Reading a helical binder against a GAF domain, one edit at a time

The target is a GAF domain-containing protein from Paenibacillus, and the stretch shown may be one domain of it. GAF domains are a widespread family of small folds, many of which sense small molecules.

Target sequence: MEEDEAQILEELEFIRSLTSSDFVALAAITETRHMADCGRPSWTHALGSLNNRYQHMIIKTGQGLAGLVLRLGRWVELDAAKTYENQSGGDCPIILAEQLRAAAVFPLVTRQTSTIIGLLYIGKRKTDRYEQEELRLVKESLQPLATLMEKRTADKVK

The binder is a minibinder of 87 residues.

Starting binder sequence: MVQMRISPENMRKAMERMRESGGSEESIEEVKRRLEELAAASVVDLDDFGDLRAFIKSVLSIFKALGFDSEPASWFIIKLIEEQRAQ

Predicted starting complex, target first:
């Protein structure tokens, strides 16, 4: 509903401001309550995007930082020099499209089942890493955001 | 529960960052005054994220109200929390 969308955007703006991120994006991952929503992953919200390309980028297990989170079930961070050379990741098209030098991706999970229901993607264009305390505070913010995403999904199915 | 305290060193560095972002001395001094008032009035449970989140939002609001972007505010918040946890 409209209140749910406003609350999601408020939470994303809080995270963006707290971490000085240039780009923040939220993806909806799998939800299987209703056949009309096939559970196809999609990028549903962004702040600070340079263009609309993120909306069309595929979220697939094992591809890019987002796909790595889906495979591992835990957050990941980009080290741009090492990621392109030594990571198991595929192409990271959001990094290129948004011109990111630092990035981190976090799973949004339900407390009851620990099921991944979304991804939070954050990135910076001018510095090449996040501070440890920034990342710790983002992790503390994940549950409120996950709760909002569950509520949005339930309302959408109606 | 912790009485929030801003070390003189972290305040000085926050003011330097505000200057680097183009802030006027009047705005920087007003941010300093409001942060000192907020901290003096704040007893925060660092292990309760709801409590900590409310304090963080107040800090962000002070910087925003005086025309600063998130970078000096984020730096200040991070250093302040690190300081409080180390005590």
């Amino acid at each position: 509903m409209e209140e749910d969308e406003a609350q999601i955007l408020e939470e994303l703006e809080f995270i963006r401001s707290l971490t000085s991120s240039d780009f923040v994006a939220l993806a909806a991952i799998t939800e299987t309550r209703h056949m009309a929503d096939c559970g196809r992953p999609s990028w549903t919200h962004a702040l600070g995007s340079l263009n609309n390309r993120y909306q069309h980028m595929i979220i697939k297990t094992g591809q890019g930082l987002a796909g790595l989170v889906l495979r591992l079930g835990r957050w990941v961070e980009l080290d741009a020099a090492k990621t392109y050379e030594n990571q198991s990741g595929g192409d990271c098209p959001i990094i290129l499209a948004e011109q990111l030098r630092a990035a981190a991706v976090f799973p949004l999970v339900t407390r009851q089942t620990s099921t991944i229901i979304g991804l939070l993607y954050i990135g910076k264009r001018k510095t090449d890493r996040y501070e440890q305390e920034e990342l710790r505070l983002v992790k503390e913010s994940l549950q409120p955001l996950a709760t909002l995403m569950e509520k949005r999904t339930a309302d959408k199915v109606k | 529960m912790v009485q929030m305290r801003i070390s003189p060193e972290n305040m000085r560095k926050a003011m330097e960052r505000m200057r680097e972002s183009g802030g006027s001395e009047e705005s920087i001094e007003e941010v300093k005054r409001r942060l000192e008032e907020l901290a003096a009035a704040s007893v925060v449970d660092l292990d309760d994220f709801g409590d900590l989140r409310a304090f963080i939002k107040s800090v962000l609001s002070i910087f925003k109200a005086l025309g600063f972007d998130s970078e000096p505010a984020s730096w200040f918040i991070i250093k302040l929390i690190e300081e409080q946890r180390a005590q």

The site lies on two target helices and the loop beside one of them. The first helix offers Glu10, Glu11, Phe14, Ser17, Leu18 and Thr19, with Ser20 in the loop; the second offers Glu133, Glu134, Leu137, Glu140 and Ser141. It is therefore a greasy strip edged with negative charge. The binder meets it with its helices 3 and 4. In the starting model, binder Phe49, Arg53, Ile56, Lys57 and Leu60 line helix 3, while Ser70, Ser74, Ile78, Ile81, Glu82 and Arg85 line helix 4. Structures and outcomes alike are computed here; nothing has been measured.

Each variant below is built on the working design, the best version so far, and is compared with it.

Binder Ile78, on helix 4, lies against target Glu133 and Glu134. If isoleucine 78 to valine went into the binder, would the complex with the target be more or less stable?

Result: More stable, by prediction, and valine 78 is carried forward. Val78 still rests on both glutamates. Nearby, Arg85 gains a salt bridge with target Glu140, while Ser74 swaps a hydrogen bond to Ser20 for simple packing. Perhaps the slimmer side chain lets its neighbors settle, though the contacts only hint at this.

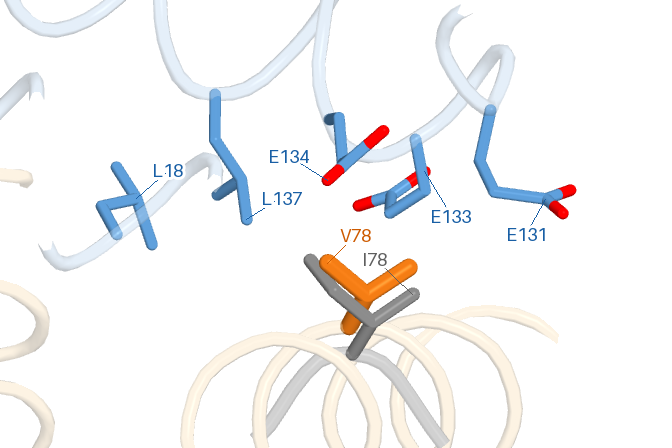
Isoleucine 78 to valine, with the old side chain gray, the new one orange and target residues including Glu133, Glu134 and Leu137 blue. Each close-up shows one of several predicted models, with close polar atoms joined by dashes; the text counts only contacts that most of the models share.

Binder Lys79, on helix 4, only grazes target Glu131. Does lysine 79 to alanine cost us anything in binding to the target?

Result: Yes, a large predicted loss, so the working design stands. Ala79 makes no lasting contact with the target, Val78 lets go of Glu134, and Arg85 loses its bridge to Glu140. Removing a positive charge near an acidic surface is a likely part of the cause, but so slight a contact doesn't fully explain so large a drop.

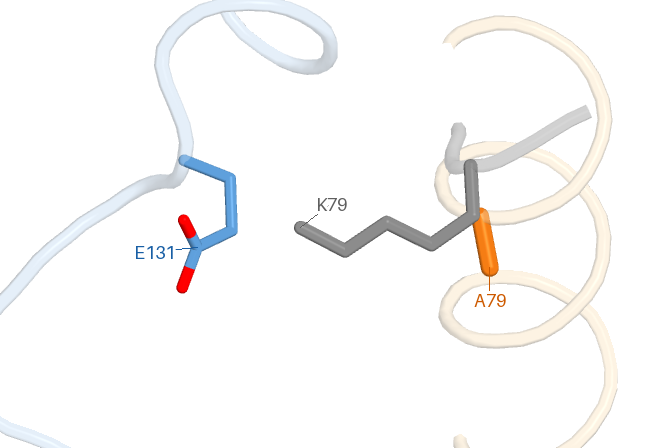
Lysine 79 to alanine, with target Glu131 drawn.

Four edits come together: phenylalanine 49 to serine, leucine 52 to phenylalanine, serine 70 to lysine and glutamate 71 to arginine. Phe49 covers target Phe14, Glu140 and Ser141; Leu52 brushes Leu137 and Glu140; Ser70 sits on Ser17; Glu71 just reaches Ser20. Where does this variant land relative to the working design?

Result: Far below it, by prediction, and nothing is kept. The binder takes a different pose, with Ser49 against Leu148, Phe52 against Phe14, Ser141 and Pro144, and Lys70 hydrogen-bonded to the backbone of Ser17. Replacing a large aromatic at 49 with a small polar residue probably weakens the greasy contact, but the four edits can't be separated.

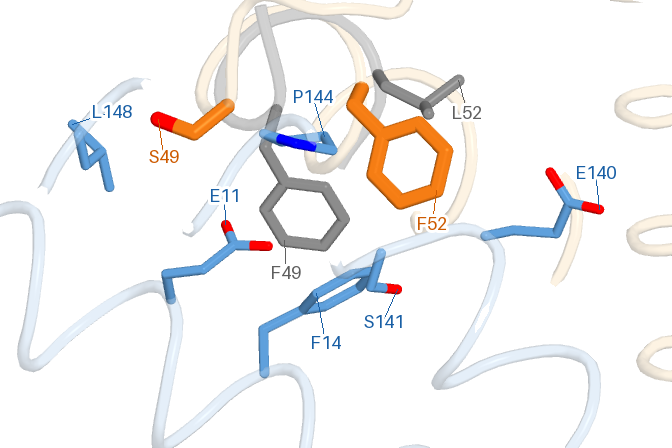
Phenylalanine 49 to serine and leucine 52 to phenylalanine, the old binder laid onto the new pose, with target residues including Phe14, Glu140 and Leu148.

The next variant combines isoleucine 56 to arginine, lysine 57 to serine, serine 70 to glutamine and isoleucine 77 to glutamate. Ile56 lies on target Phe14 and Leu18, Lys57 pairs with Glu10 and covers Phe14, Ser70 touches Ser17, and Ile77 skims Leu18. After these edits, how well does this binder bind?

Result: Probably much less well than before, and the working design is unchanged. The model gives no dependable placement, so new contacts can't be read. Putting charge at 56 and 77, beside greasy target residues, is a plausible source of trouble, though no single edit can be blamed.

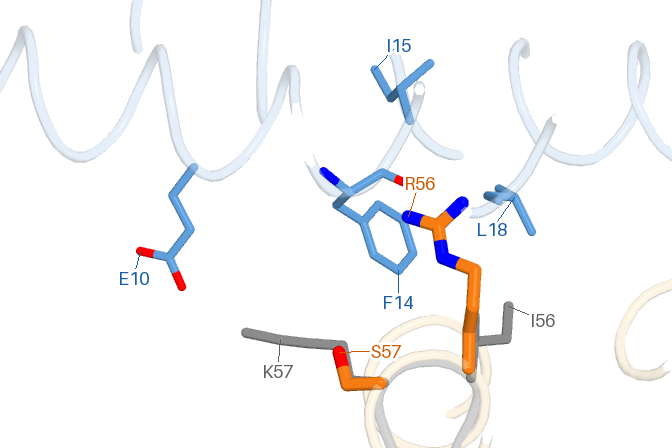
Isoleucine 56 to arginine and lysine 57 to serine, the variant laid onto the earlier design's pose, with target Glu10, Phe14, Ile15 and Leu18.

Binder Glu20 is on helix 1 and has no lasting contact with the target. If glutamate 20 to alanine went into the binder, would the complex be more or less stable?

Result: About equally stable, by prediction; the edit is not carried forward. Ala20 has no lasting target contact either. The likely reason is simply that this position lies outside the interface.

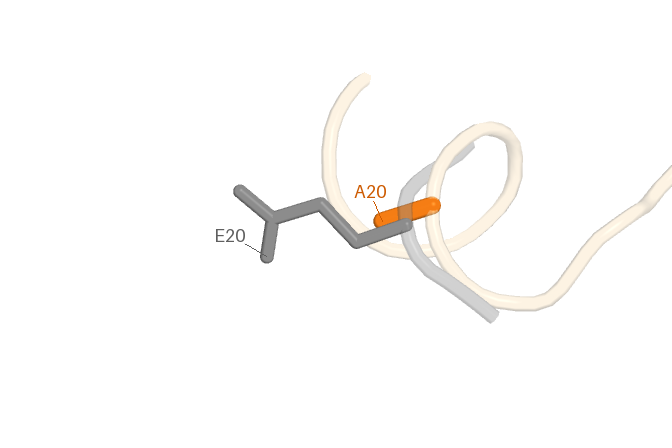
Glutamate 20 to alanine, where no target residue is close enough to be drawn.

Now serine 27 to alanine, alanine 54 to arginine, tryptophan 75 to phenylalanine and valine 78 to isoleucine are made together. The first three positions have no steady target contact; Val78 lies on Glu133 and Glu134. Does this set cost us anything in binding to the target?

Result: No cost; predicted binding holds, and the working design stays as it was. Ile78 keeps both glutamates and Ile81 now reaches Glu133, but Arg85 gives up Glu140 and sits near target Arg136, a like charge. These gains and losses may offset each other. Isoleucine at 78 is evidently tolerable in this company.

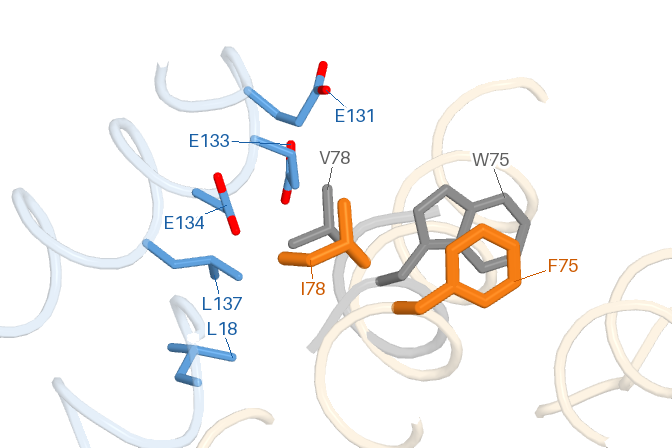
Valine 78 to isoleucine and tryptophan 75 to phenylalanine, with target residues including Glu133, Glu134 and Leu137.

Binder Leu60, on helix 3, nestles against target Phe14 and Ser17. Where does the leucine 60 to asparagine variant land relative to the working design?

Result: Far below it, by prediction, so leucine stays. Asn60 holds no steady contact with the target, and a new hydrogen bond from Ser74 to Ser20 doesn't make up for that. A polar side chain is probably a poor partner for Phe14's aromatic face. This edit came alone, so the loss belongs to it.

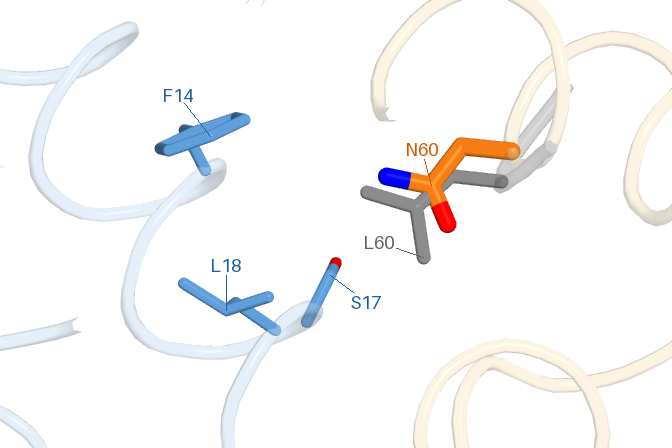
Leucine 60 to asparagine, with target Phe14, Ser17 and Leu18.

Four greasy residues are exchanged for other greasy ones: leucine 52 to phenylalanine, isoleucine 56 to valine, isoleucine 77 to valine and isoleucine 81 to phenylalanine. Leu52 grazes target Leu137 and Glu140, Ile56 covers Phe14 and Leu18, Ile77 lightly meets Leu18, and Ile81 rests on Leu137. After these edits, how well does this binder bind?

Result: Probably much less well than before, and none is kept. No reliable pose emerges, so contacts offer no explanation. Since polarity hardly changes, size and shape are the likelier issue, perhaps the two bulkier phenylalanines.

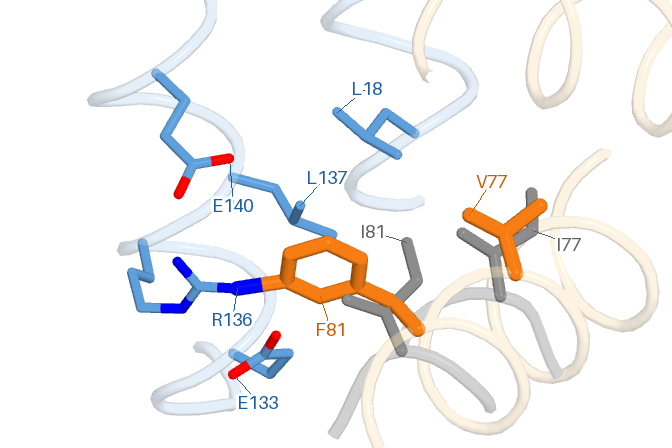
Isoleucine 81 to phenylalanine and isoleucine 77 to valine, with target residues including Leu18, Leu137 and Glu140.

Binder Ile77 makes only a light contact with target Leu18. If isoleucine 77 to valine went in by itself, would the complex be more or less stable?

Result: About equally stable, by prediction, and isoleucine remains in the working design. Val77 meets Leu18 just as lightly, and Ser70 gains a hydrogen bond to Ser20. Trimming a greasy side chain that contributes little probably changes little. On its own, then, this edit doesn't account for the previous variant's loss.

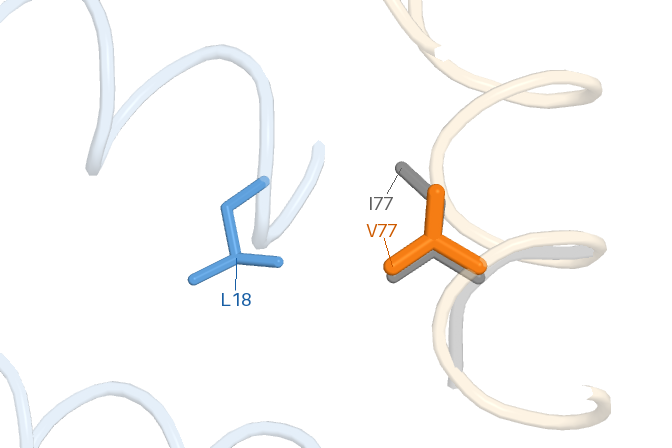
Isoleucine 77 to valine, with target Leu18.

The next set is phenylalanine 49 to methionine, leucine 52 to proline, lysine 57 to methionine and leucine 60 to valine. Phe49 covers target Phe14, Glu140 and Ser141; Leu52 brushes Leu137 and Glu140; Lys57 pairs with Glu10 and lies on Phe14; Leu60 packs against Phe14 and Ser17. Does this cost us anything in binding to the target?

Result: Yes, a large predicted loss, and the working design stands. The model can't place the variant with confidence. Proline within a helix usually disturbs it, which may matter most here, but the set doesn't isolate that edit.

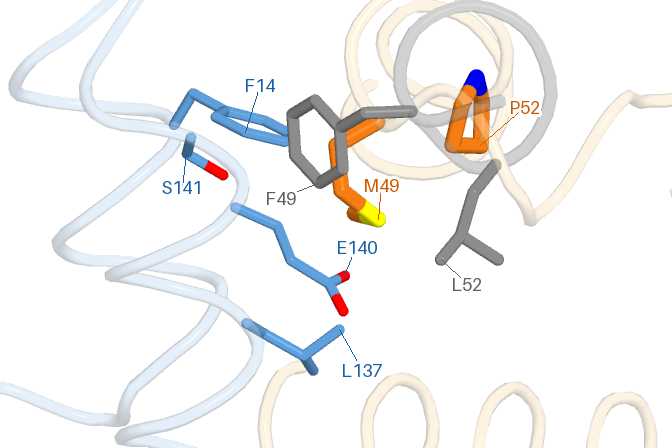
Phenylalanine 49 to methionine and leucine 52 to proline, with target Phe14, Leu137, Glu140 and Ser141.

Binder Arg85, near the end of helix 4, forms salt bridges with target Glu133 and Glu140. Where does the arginine 85 to methionine variant land relative to the working design?

Result: Far below it, by prediction, so arginine stays. Met85 finds no steady target contact, and Ser74 and Val78 lose their touches on Ser20 and Glu134. Methionine has length but no charge, so it can't answer the two glutamates. The edit stands alone, which makes the lesson clearer.

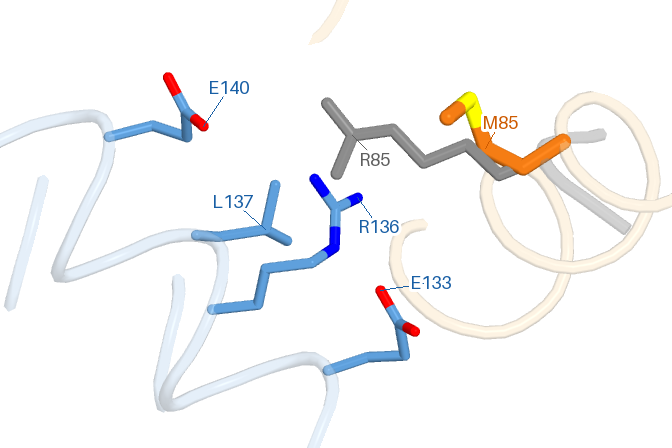
Arginine 85 to methionine, with target Glu133, Arg136, Leu137 and Glu140.

Consider arginine 53 to glutamine, lysine 57 to isoleucine, leucine 60 to valine and glutamate 82 to glutamine. Arg53 pairs with target Glu11 and Lys57 with Glu10, both also lying on Phe14; Leu60 meets Phe14 and Ser17; Glu82 sits against Glu133. After these edits, how well does this binder bind?

Result: Probably much less well than before, and nothing is carried forward. The predicted placement is too uncertain to read contacts from. Losing two positive charges opposite two glutamates is a reasonable suspect, but the edits arrive together.

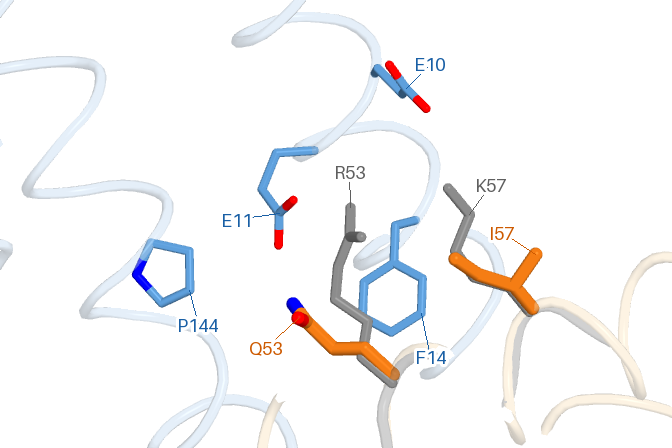
Arginine 53 to glutamine and lysine 57 to isoleucine, the variant laid onto the earlier design's pose, with target Glu10, Glu11, Phe14 and Pro144.

Next come alanine 65 to serine, serine 70 to alanine, valine 78 to isoleucine and leucine 80 to valine. Positions 65 and 80 have no steady target contact; Ser70 touches target Ser17, and Val78 lies on Glu133 and Glu134. If this set went into the binder, would the complex be more or less stable?

Result: Less stable, by prediction, though the drop is plain rather than large; the working design is kept. Ala70 and Ile78 hold their old contacts, but Lys57 loses its bridge to Glu10 and Arg85 its bridge to Glu140. Those lost charge pairs fit the decline, without showing which edit causes it.

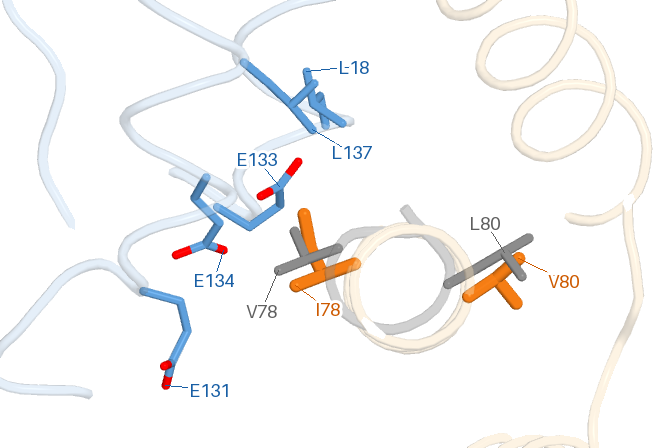
Valine 78 to isoleucine and leucine 80 to valine, with target residues including Glu133, Glu134 and Leu137.

Binder Ile56, in the middle of the helix 3 contact, lies on target Phe14 and Leu18. Does isoleucine 56 to valine cost us anything in binding to the target?

Result: Yes, a large predicted loss, and isoleucine stays. Val56 keeps Phe14 but no longer reaches Leu18. Phe49 also leaves Phe14, and Lys57 loses Glu10. Valine is shorter, so it probably fills this greasy spot less well. The same edit may have hurt the earlier group that contained it.

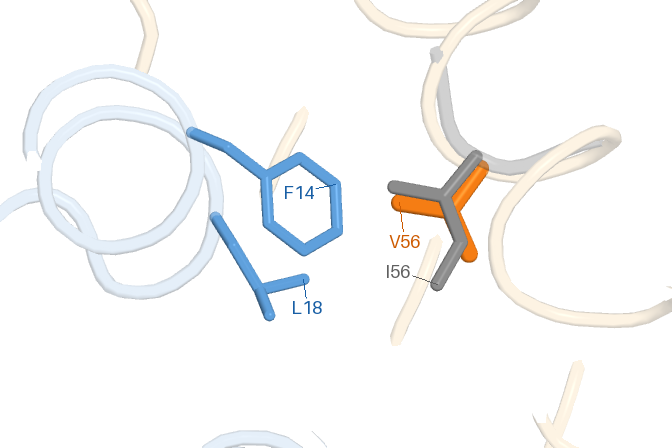
Isoleucine 56 to valine, with target Phe14 and Leu18.

Four edits meet again: arginine 53 to lysine, isoleucine 56 to methionine, isoleucine 81 to valine and glutamate 82 to alanine. Arg53 pairs with target Glu11 and lies on Phe14, Ile56 covers Phe14 and Leu18, Ile81 rests on Leu137, and Glu82 sits against Glu133. Where does this variant land relative to the working design?

Result: Above it, by prediction, and all four edits are carried forward. Lys53 keeps both of its contacts. Met56 covers Phe14 and Leu137, while Ile77 now rests on Leu18. Val81 and Ala82 touch the target only lightly, and Phe49 leaves Phe14. Methionine's long, greasy side chain probably helps it span the two helices, but the gain belongs to the set.

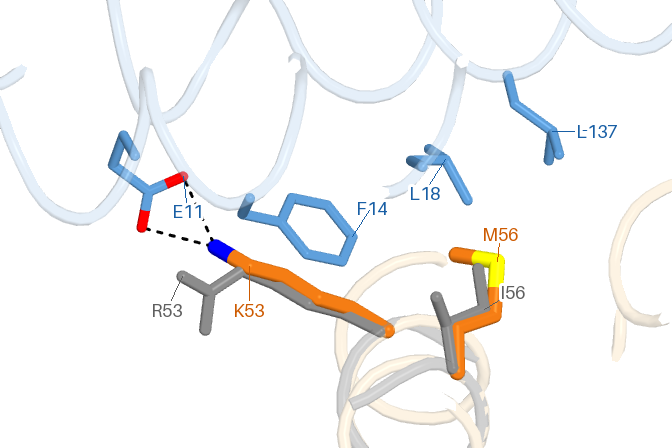
Isoleucine 56 to methionine and arginine 53 to lysine, with target Glu11, Phe14, Leu18 and Leu137.

On this updated design, leucine 52 to phenylalanine, leucine 60 to asparagine, valine 78 to phenylalanine and lysine 79 to glutamate are tried together. Leu52 skims target Leu137, Leu60 lies on Phe14 and Ser17, Val78 on Glu133 and Glu134, and Lys79 has no steady contact. After these edits, how well does this binder bind?

Result: Probably much less well than before, and the working design stays. No trustworthy pose is found. Asparagine 60 was already costly alone and may be again here; a negative charge at 79, near acidic residues, could add to it.

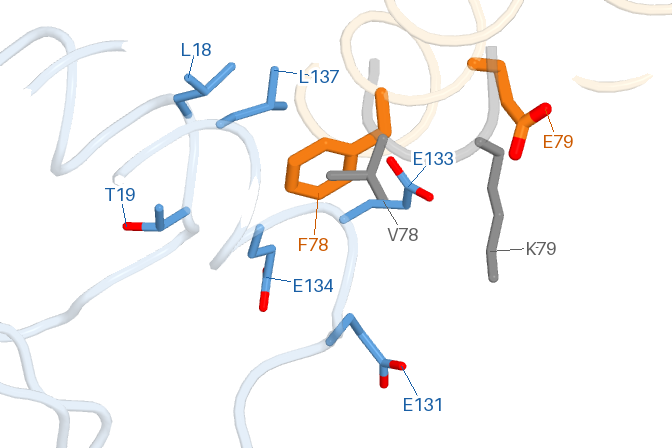
Valine 78 to phenylalanine and lysine 79 to glutamate, with target residues including Glu131, Glu133, Glu134 and Leu137.

The best design overall is therefore the one carrying lysine 53, methionine 56, valine 78, valine 81 and alanine 82. It is predicted to bind better than the starting design, with a confidently modelled interface.

Final binder sequence: MVQMRISPENMRKAMERMRESGGSEESIEEVKRRLEELAAASVVDLDDFGDLKAFMKSVLSIFKALGFDSEPASWFIVKLVAEQRAQ

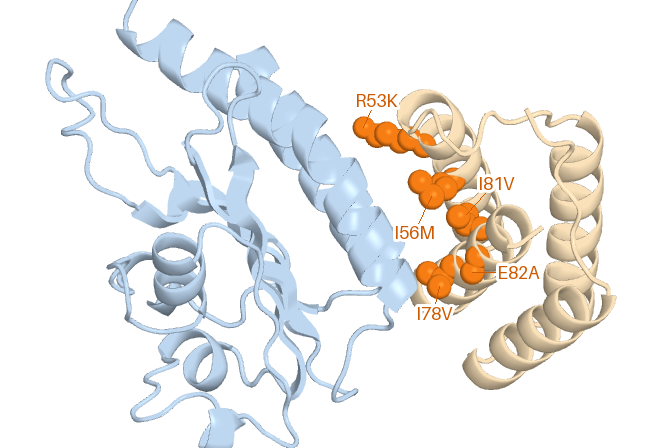
The whole final complex, target pale blue and binder pale orange, with the side chains that differ from the start as orange spheres.

What does this target want from a binder? The predictions favor a greasy core ringed by positive charge. At the core, position 60 calls for leucine, since asparagine alone is costly. Position 56 wants a long greasy side chain: valine alone falls short, while methionine appears in the improved set. Phenylalanine 49 looks worth keeping, though its replacements were tested only in groups.

Around the core, arginine 85 answers Glu133 and Glu140, and an uncharged methionine there is costly. Lysine 57 faces Glu10, and position 53 faces Glu11, where lysine serves in the best design; the evidence against uncharged residues at these two comes only from groups. Lysine 79 also matters in the predictions, for reasons its faint contact leaves unclear.

Some positions are more forgiving. Position 77 accepts isoleucine or valine, and 78 prefers valine but can tolerate isoleucine. Serine 74, never changed, keeps a hydrogen bond to the backbone of Leu18 in the final model. Glutamate 82 is dispensable within the improved set, plausibly because it faces the like-charged Glu133.

The predictions advise against polar residues in the greasy core and against giving up positive charge beside the target's glutamates. Phenylalanine at 52 deserves caution too: it appears only in groups that fare badly, so its own share remains unknown.